# Refining a minibinder against nitrogen regulatory protein P-II

The starting design was a 63-residue minibinder directed at bacterial nitrogen regulatory protein P-II. All structures and outcomes described here were computed rather than measured.

Target sequence: MRFKVIIAMVEQEHQEEVISSAKEAGATGVTILNARGEGIREQKTFFGLQMDQQREVLMFIVEDFHANSIMDAIYKAGNFKEGRGMAFSWTVDRVIGTESQMEALEKAAQEKYI

Starting binder: SKYLEIFLSIEKGGGFNAFEIKVDPDSELAKFLKLIFGLAVKESEKNPKKQKITLEIKIKEEN

Structure prediction before any mutation:
Amino acid sequence: MRFKVIIAMVEQEHQEEVISSAKEAGATGVTILNARGEGIREQKTFFGLQMDQQREVLMFIVEDFHANSIMDAIYKAGNFKEGRGMAFSWTVDRVIGTESQMEALEKAAQEKYI
Amino acid sequence: SKYLEIFLSIEKGGGFNAFEIKVDPDSELAKFLKLIFGLAVKESEKNPKKQKITLEIKIKEEN
Repeated sequence: MRFKVIIAMVEQEHQEEVISSAKEAGATGVTILNARGEGIREQKTFFGLQMDQQREVLMFIVEDFHANSIMDAIYKAGNFKEGRGMAFSWTVDRVIGTESQMEALEKAAQEKYI
Repeated sequence: SKYLEIFLSIEKGGGFNAFEIKVDPDSELAKFLKLIFGLAVKESEKNPKKQKITLEIKIKEEN
């Protein structure tokens, strides 16, 4: 079973909808990284996105099969089409979590095949 | 070839989660992740009861 990590930078006003939509698409949980500060503003832009203090950084660990659906949900809920956020995904080499987290990820993957 | 190994550990409430990723050490993504994770660690140190984050970064060689 392969996992991806998704980091999404979203406007604070869209955070709850992004989290809810991601969970509906197959995400089992979210980690909110408090990465606001002057250091982020000094980046000016990153892939065309203006870095500012009103964005939240969300992290999801997801099963590879669901990753595209979850990214699509984040894109829509975060209003990324209007340039209001971005997300990245890449393969995770190792995941260390609680057994209940791992069981929820496995159960969600099985439900897609039945 | 060289890669940057990033290990992030998150402790929240009574739970513990960690993961490891490998990225090109010369990439803009590596620069961005070091910034984001570094800021998150510093912020977590202000309120460790809410969320405690630790970060370890190493440059390694792949056989």

The binder's second strand paired with a target strand, with Ala18 and Glu20 making backbone hydrogen bonds to target Ile96, Asp93 and Arg94. Between them, binder Phe19 lay against target Val5, Met59 and Val92. The binder's helix covered a neighboring, largely nonpolar surface, placing Phe32 against target Phe46, Leu33 against target Trp90, and Phe37 against target Ile7 and Leu33.

Each candidate carried mutations in the binder and was compared with the working design, the best up to that point.

## 1. L29Q

L29Q improved predicted affinity for the target. The leucine, in the binder's helix, had made no lasting contact, whereas glutamine lay against target Phe88 and Trp90. Its flat amide may suit a partly exposed aromatic surface. This candidate became the working design.

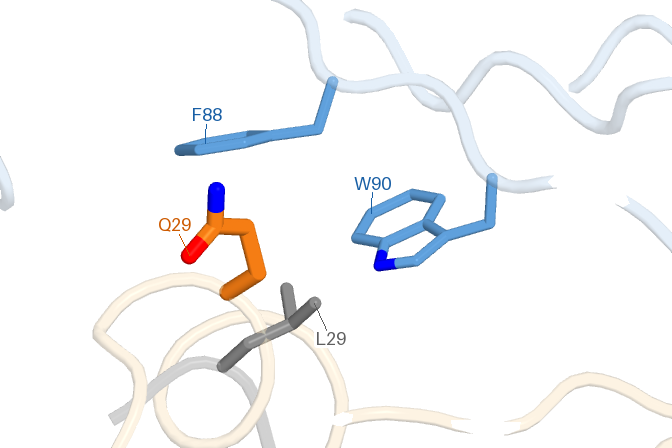
L29Q beside target Phe88 and Trp90, with the old side chain gray, the new one orange and target residues blue. Throughout, dashed lines are the polar contacts of just the one model drawn; the discussion ignores those that don't recur across predictions.

## 2. F32Y

The F32Y variant was predicted to bind less tightly than the working design. Tyrosine still met target Phe46, Phe47 and Phe88 but lost Ile7 and Trp90. Its hydroxyl was probably hard to accommodate in this nonpolar cluster, and phenylalanine stayed.

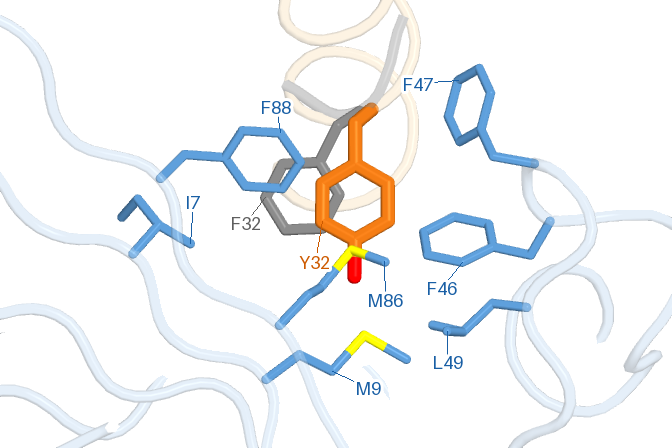
F32Y among target Ile7, Phe46, Phe47 and Phe88.

## 3. F16N

In the model, the F16N form performed on a par with the working design. Either side chain only grazed target Ile96, Gly97, Thr98 and Gln101, suggesting that the ring contributed little at this strand position. The mutation was not kept.

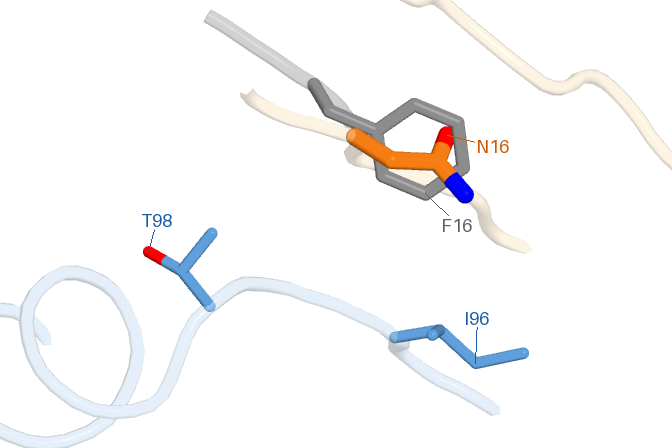
F16N near target Ile96 and Thr98.

## 4. E20G, A40L and E43D

With E20G, A40L and E43D, the predicted interaction was severely undermined. Binder Gly20 preserved the strand pairing, Leu40 reached target Leu33, Ile40 and Val57, and binder Asp43 shifted from target Asn34 to Gly37 and Gly39. Meanwhile, binder Gln29, Phe32 and Ile36 lost contacts. The larger leucine may have displaced the helix, although no single mutation could be blamed.

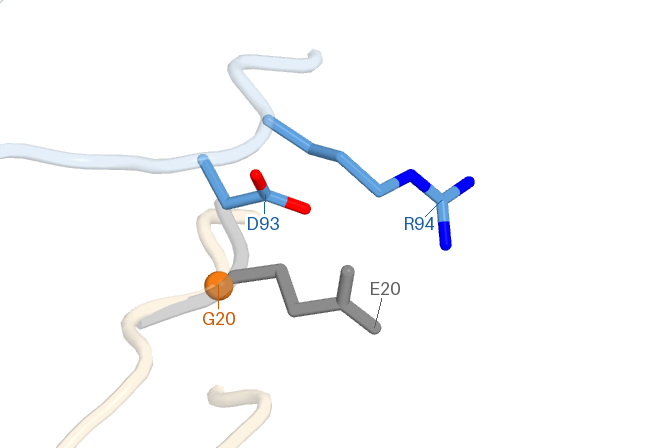
E20G opposite target Asp93 and Arg94.

## 5. I21H

When I21H was modeled, the complex was strongly destabilized. Isoleucine had reached from the second strand to target Trp90 and Val92. Histidine kept only the tryptophan contact, and binder Gln29 parted from both its aromatic partners. A polar ring apparently fitted this hydrophobic site poorly.

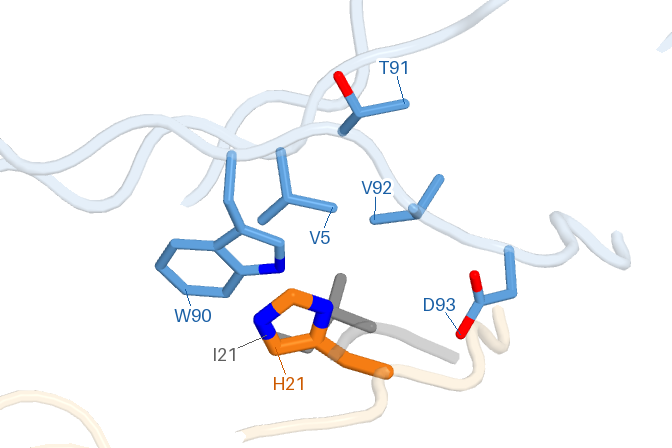
I21H beside target Val5, Trp90 and Val92.

## 6. I21Y

I21Y sharply weakened predicted affinity. The binder could no longer be placed reliably, so its new contacts were unknown. Together with histidine, tyrosine suggested that the space beside target Trp90 and Val92 favored an aliphatic group over a ring. Binder Ile21 remained.

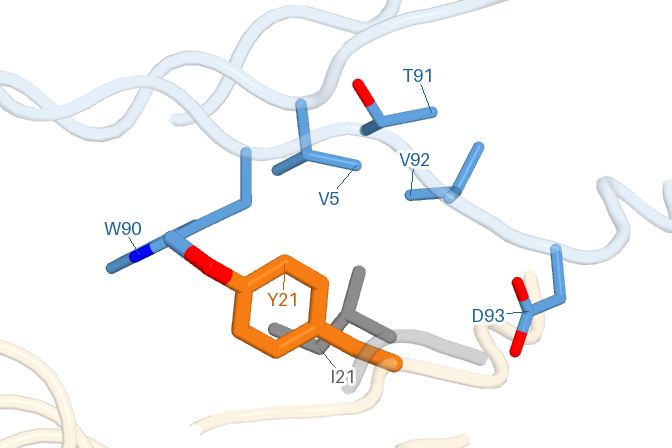
I21Y with target Val5, Trp90 and Val92.

## 7. E43Q

The E43Q variant was expected to bind about as tightly as the working design. Glutamine, late in the helix, stayed against target Asn34 and added packing and a hydrogen bond to the backbone of target Arg36. Such a bond may merely replace one to water. The mutation was not adopted.

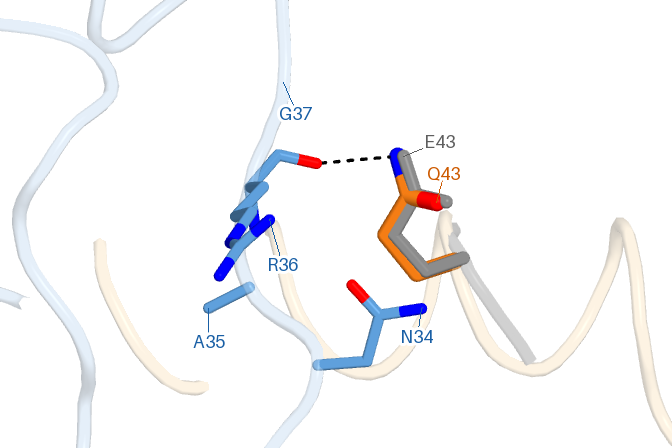
E43Q along the target loop from Asn34 to Gly37.

## 8. A40T

Against the target, the A40T form was predicted to perform far worse than the working design. Alanine had skimmed target Asn34 and Ala35, and threonine added only a light touch on target Leu33, while binder Phe32 lost target Phe47. These small shifts hardly explained so large a loss. A polar, beta-branched residue may have suited neither the helix nor its close approach to the target.

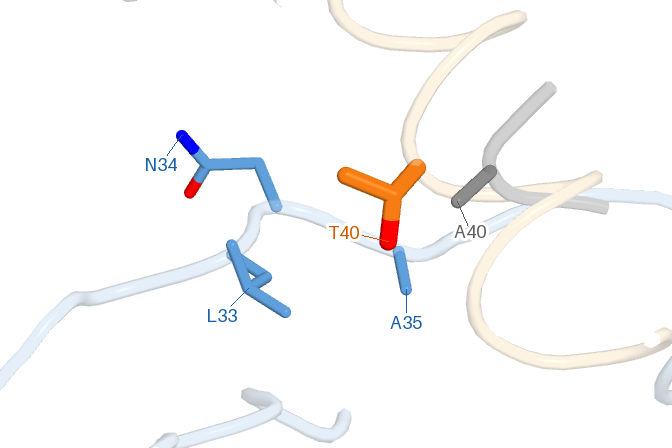
A40T facing target Leu33, Asn34 and Ala35.

## 9. E28L, L35I and L39P

Together, E28L, L35I and L39P undermined the modeled interaction. All three helix positions still touched the target, but binder Phe32 lost target Phe47 and Trp90, and binder Glu43 lost target Asn34. Proline cannot donate a backbone hydrogen bond and may have distorted the helix, though its effect was not isolated.

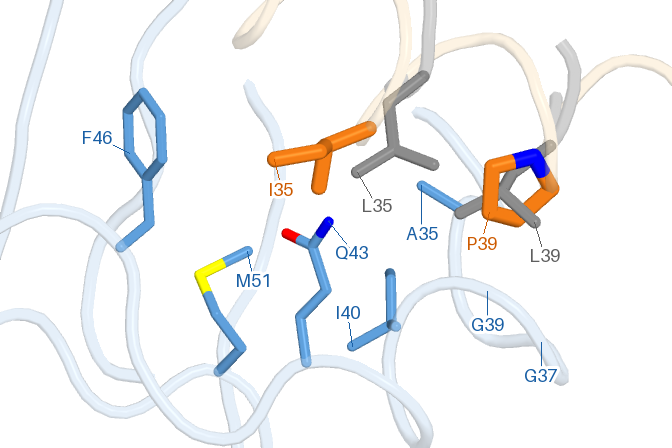
L39P and L35I near target Ala35, Ile40, Gln43 and Phe46.

## 10. F19E

When F19E was modeled, the complex was greatly destabilized, and no dependable binding arrangement emerged. The phenylalanine had rested on target Val5 and Met59. Glutamate would remove that packing and bury a charge, a likely reason for the loss.

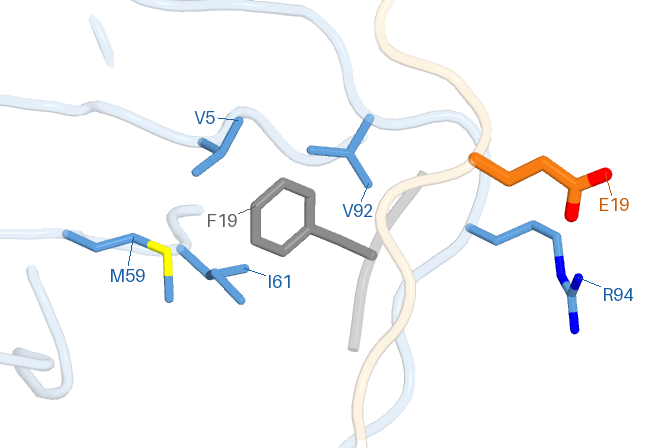
F19E laid onto the earlier design's pose, near target Val5, Met59 and Ile61.

## 11. N17D, I21G and K31A

N17D, I21G and K31A jointly weakened predicted affinity. Binder position 17 lost its contact with target Ile61, and glycine left no side chain to press on target Trp90 and Val92. Binder Lys31 had only brushed target Phe47. Lost strand packing was therefore a plausible cause, and the working design still carried only L29Q.

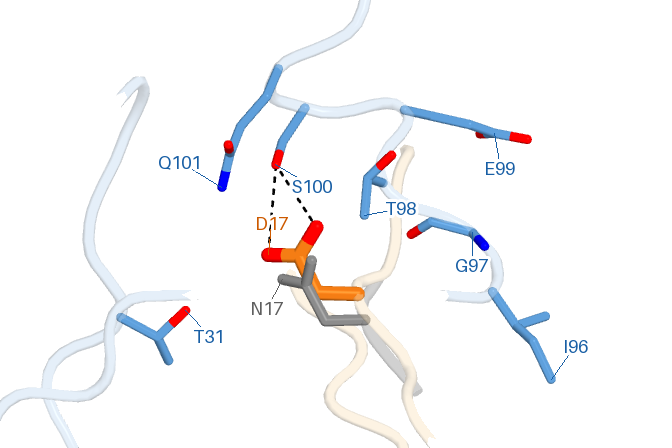
N17D near target Thr31 and the stretch from Ile96 to Gln101.

## 12. N17L, E20I and L35E

The variant with N17L, E20I and L35E was predicted to bind more tightly than the working design. Binder Leu17 and Glu35 kept their predecessors' partners, target Ile61 and Phe46 respectively. Binder Ile20 preserved the backbone hydrogen bonds and lay against target Asp93, where glutamate had brought two negative charges together. Relief of that repulsion may have helped, but the mutations were not tested separately. All three were carried forward.

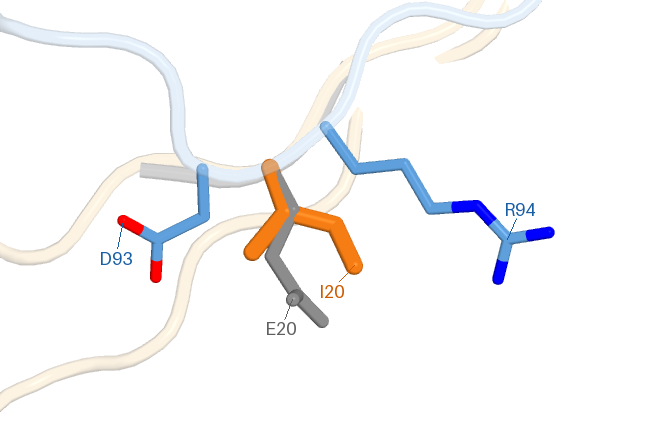
E20I opposite target Asp93 and Arg94.

## 13. F19E, L33F and A40H

The form combining F19E, L33F and A40H fared far worse in the prediction and could not be positioned with confidence. The original residues had covered nonpolar target side chains, including Met59, Trp90 and Leu33. F19E had already been damaging alone, so little could be concluded about its companions.

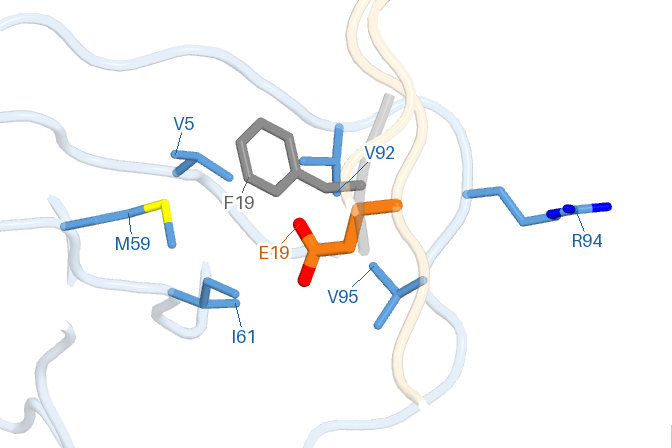
F19E with target Val5, Met59, Ile61 and Val92.

## 14. F7K, S9G and E43S

With F7K, S9G and E43S, the predicted interaction was reinforced. Binder Ser43 remained against target Asn34 and gained a hydrogen bond to its backbone, a role suited to a short hydroxyl side chain. On the binder's first strand, Gly9 made no lasting contact and Lys7 only grazed target Ile96. Binder Phe19 also gained target Val92. The credit could not be divided, and all three mutations entered the working design.

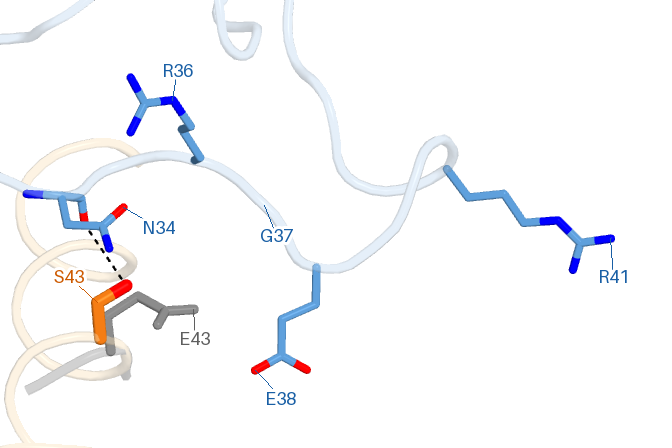
E43S beside target Asn34, Arg36 and Glu38.

## 15. I20V

When I20V was modeled, the stability of the complex was essentially unaffected. Valine maintained the backbone pairing with target Asp93 and Arg94 and touched both residues. Like isoleucine, it is uncharged, beta-branched and comfortable in a strand, which probably explained the tie. Isoleucine was retained.

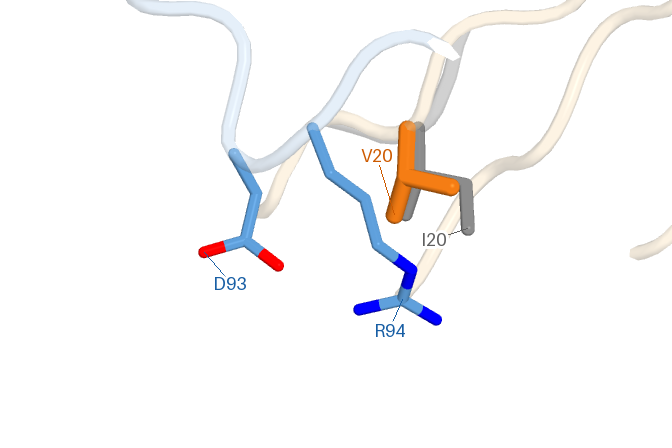
I20V across from target Asp93 and Arg94.

## 16. A18S

A18S weakened predicted affinity. The backbone hydrogen bond to target Ile96 persisted, so the contacts did not explain the result. Alanine stayed in the strand.

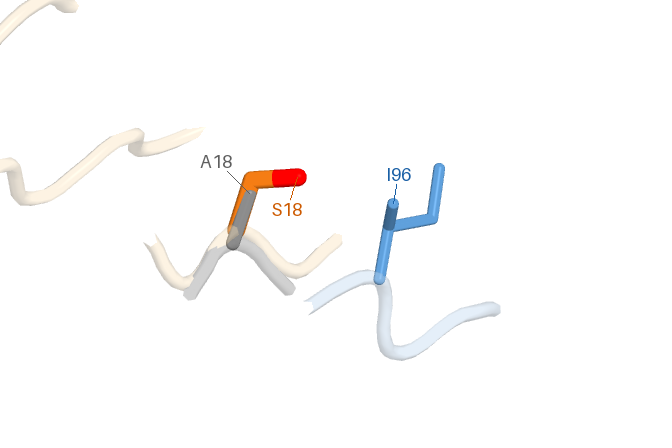
A18S next to target Ile96.

## 17. I10T, F37L and K42Y

The variant with I10T, F37L and K42Y was predicted to bind much less tightly than the working design. Threonine gave up the packing on target Thr31 and Met59, leucine scarcely reached target Ile7 and Leu33, and tyrosine only brushed target Ile40. Binder Phe19 and Ile21 also lost contacts. Shrinking two hydrophobic side chains at once probably loosened the center of the interface.

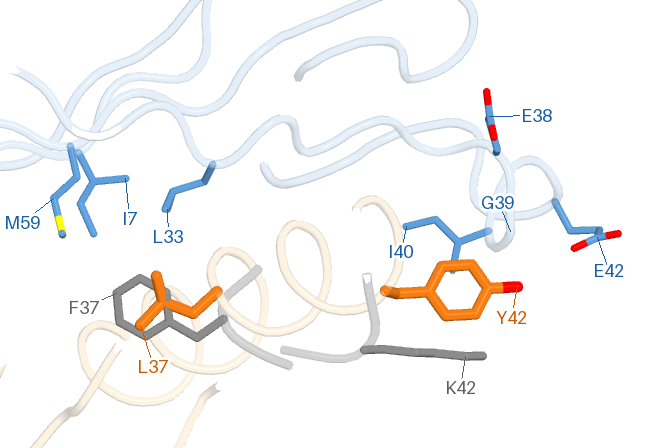
F37L and K42Y with target Ile7, Leu33 and Ile40.

## 18. A18I, F19W and L33R

The form bearing A18I, F19W and L33R performed far worse in the model, which gave no trustworthy placement. Tryptophan may have overfilled the site lined by target Val5, Met59, Ile61 and Val92, while arginine replaced a nonpolar partner of target Trp90. Neither explanation was tested alone.

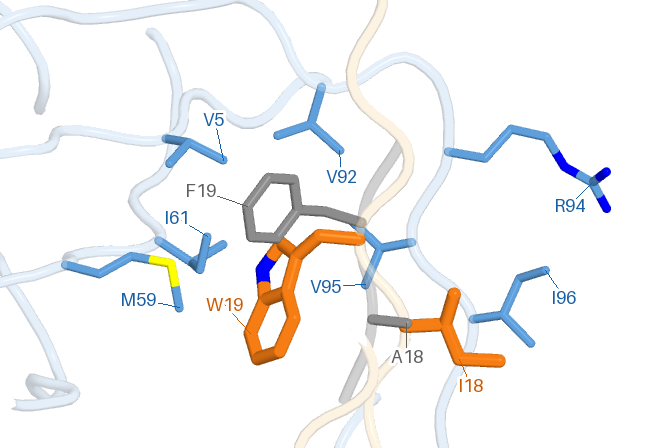
F19W and A18I with target Val5, Met59, Val92 and Ile96.

## 19. I20E, L33V and L39E

Owing to I20E, L33V and L39E, the computed interaction was badly undermined. Binder Glu20 again put a negative charge near target Asp93. Valine still touched target Trp90, and binder Glu39 met the nonpolar target residues Ala35 and Ile40. Repulsion and poorly placed charge may both have contributed. The candidate was set aside.

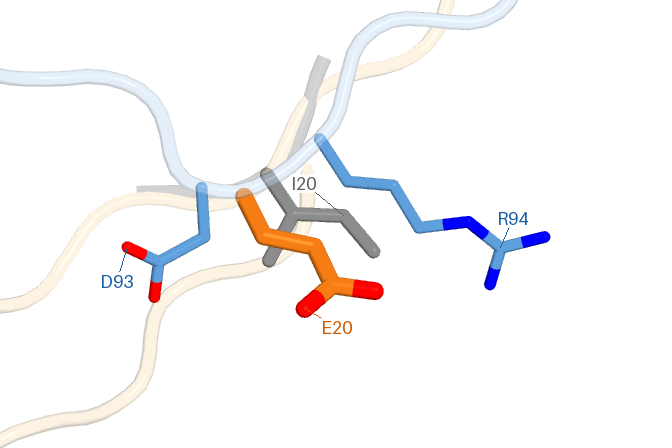
I20E facing target Asp93 and Arg94.

## The final design

Candidate 14 was the best overall, with a confidently modeled interface and far better predicted binding than the start. It carried F7K, S9G, N17L, E20I, L29Q, L35E and E43S.

Final binder: SKYLEIKLGIEKGGGFLAFIIKVDPDSEQAKFLKEIFGLAVKSSEKNPKKQKITLEIKIKEEN

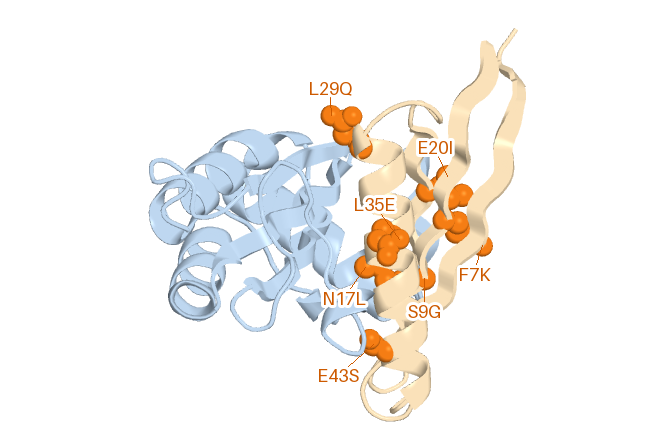
The final complex, with the target pale blue, the binder pale orange and side chains that differ from the start as orange spheres.

## What the target favored

The predictions favored a binder strand paired along target Asp93 to Thr98, with binder Phe19 and Ile21 filling the hydrophobic surface around target Met59, Trp90 and Val92. Alanine was preferred to serine at binder position 18. At position 20, beside the target's aspartate, uncharged isoleucine and valine served about equally well.

On the binder's helix, the models preferred Gln29 against target Trp90, Phe32 in the target's aromatic cluster, and a small alanine at position 40. Evidence from combined mutations also supported nonpolar residues at binder positions 10, 33, 37 and 39, and serine at 43.

The predictions argued against charge at binder position 19, histidine or tyrosine at 21, a hydroxyl on the ring at 32 and extra bulk at 40. Less directly, they discouraged an acid at 20 and proline within the helix. Added contacts did not by themselves raise predicted affinity, and the gains came in candidates that kept the strand pairing and most of the hydrophobic packing.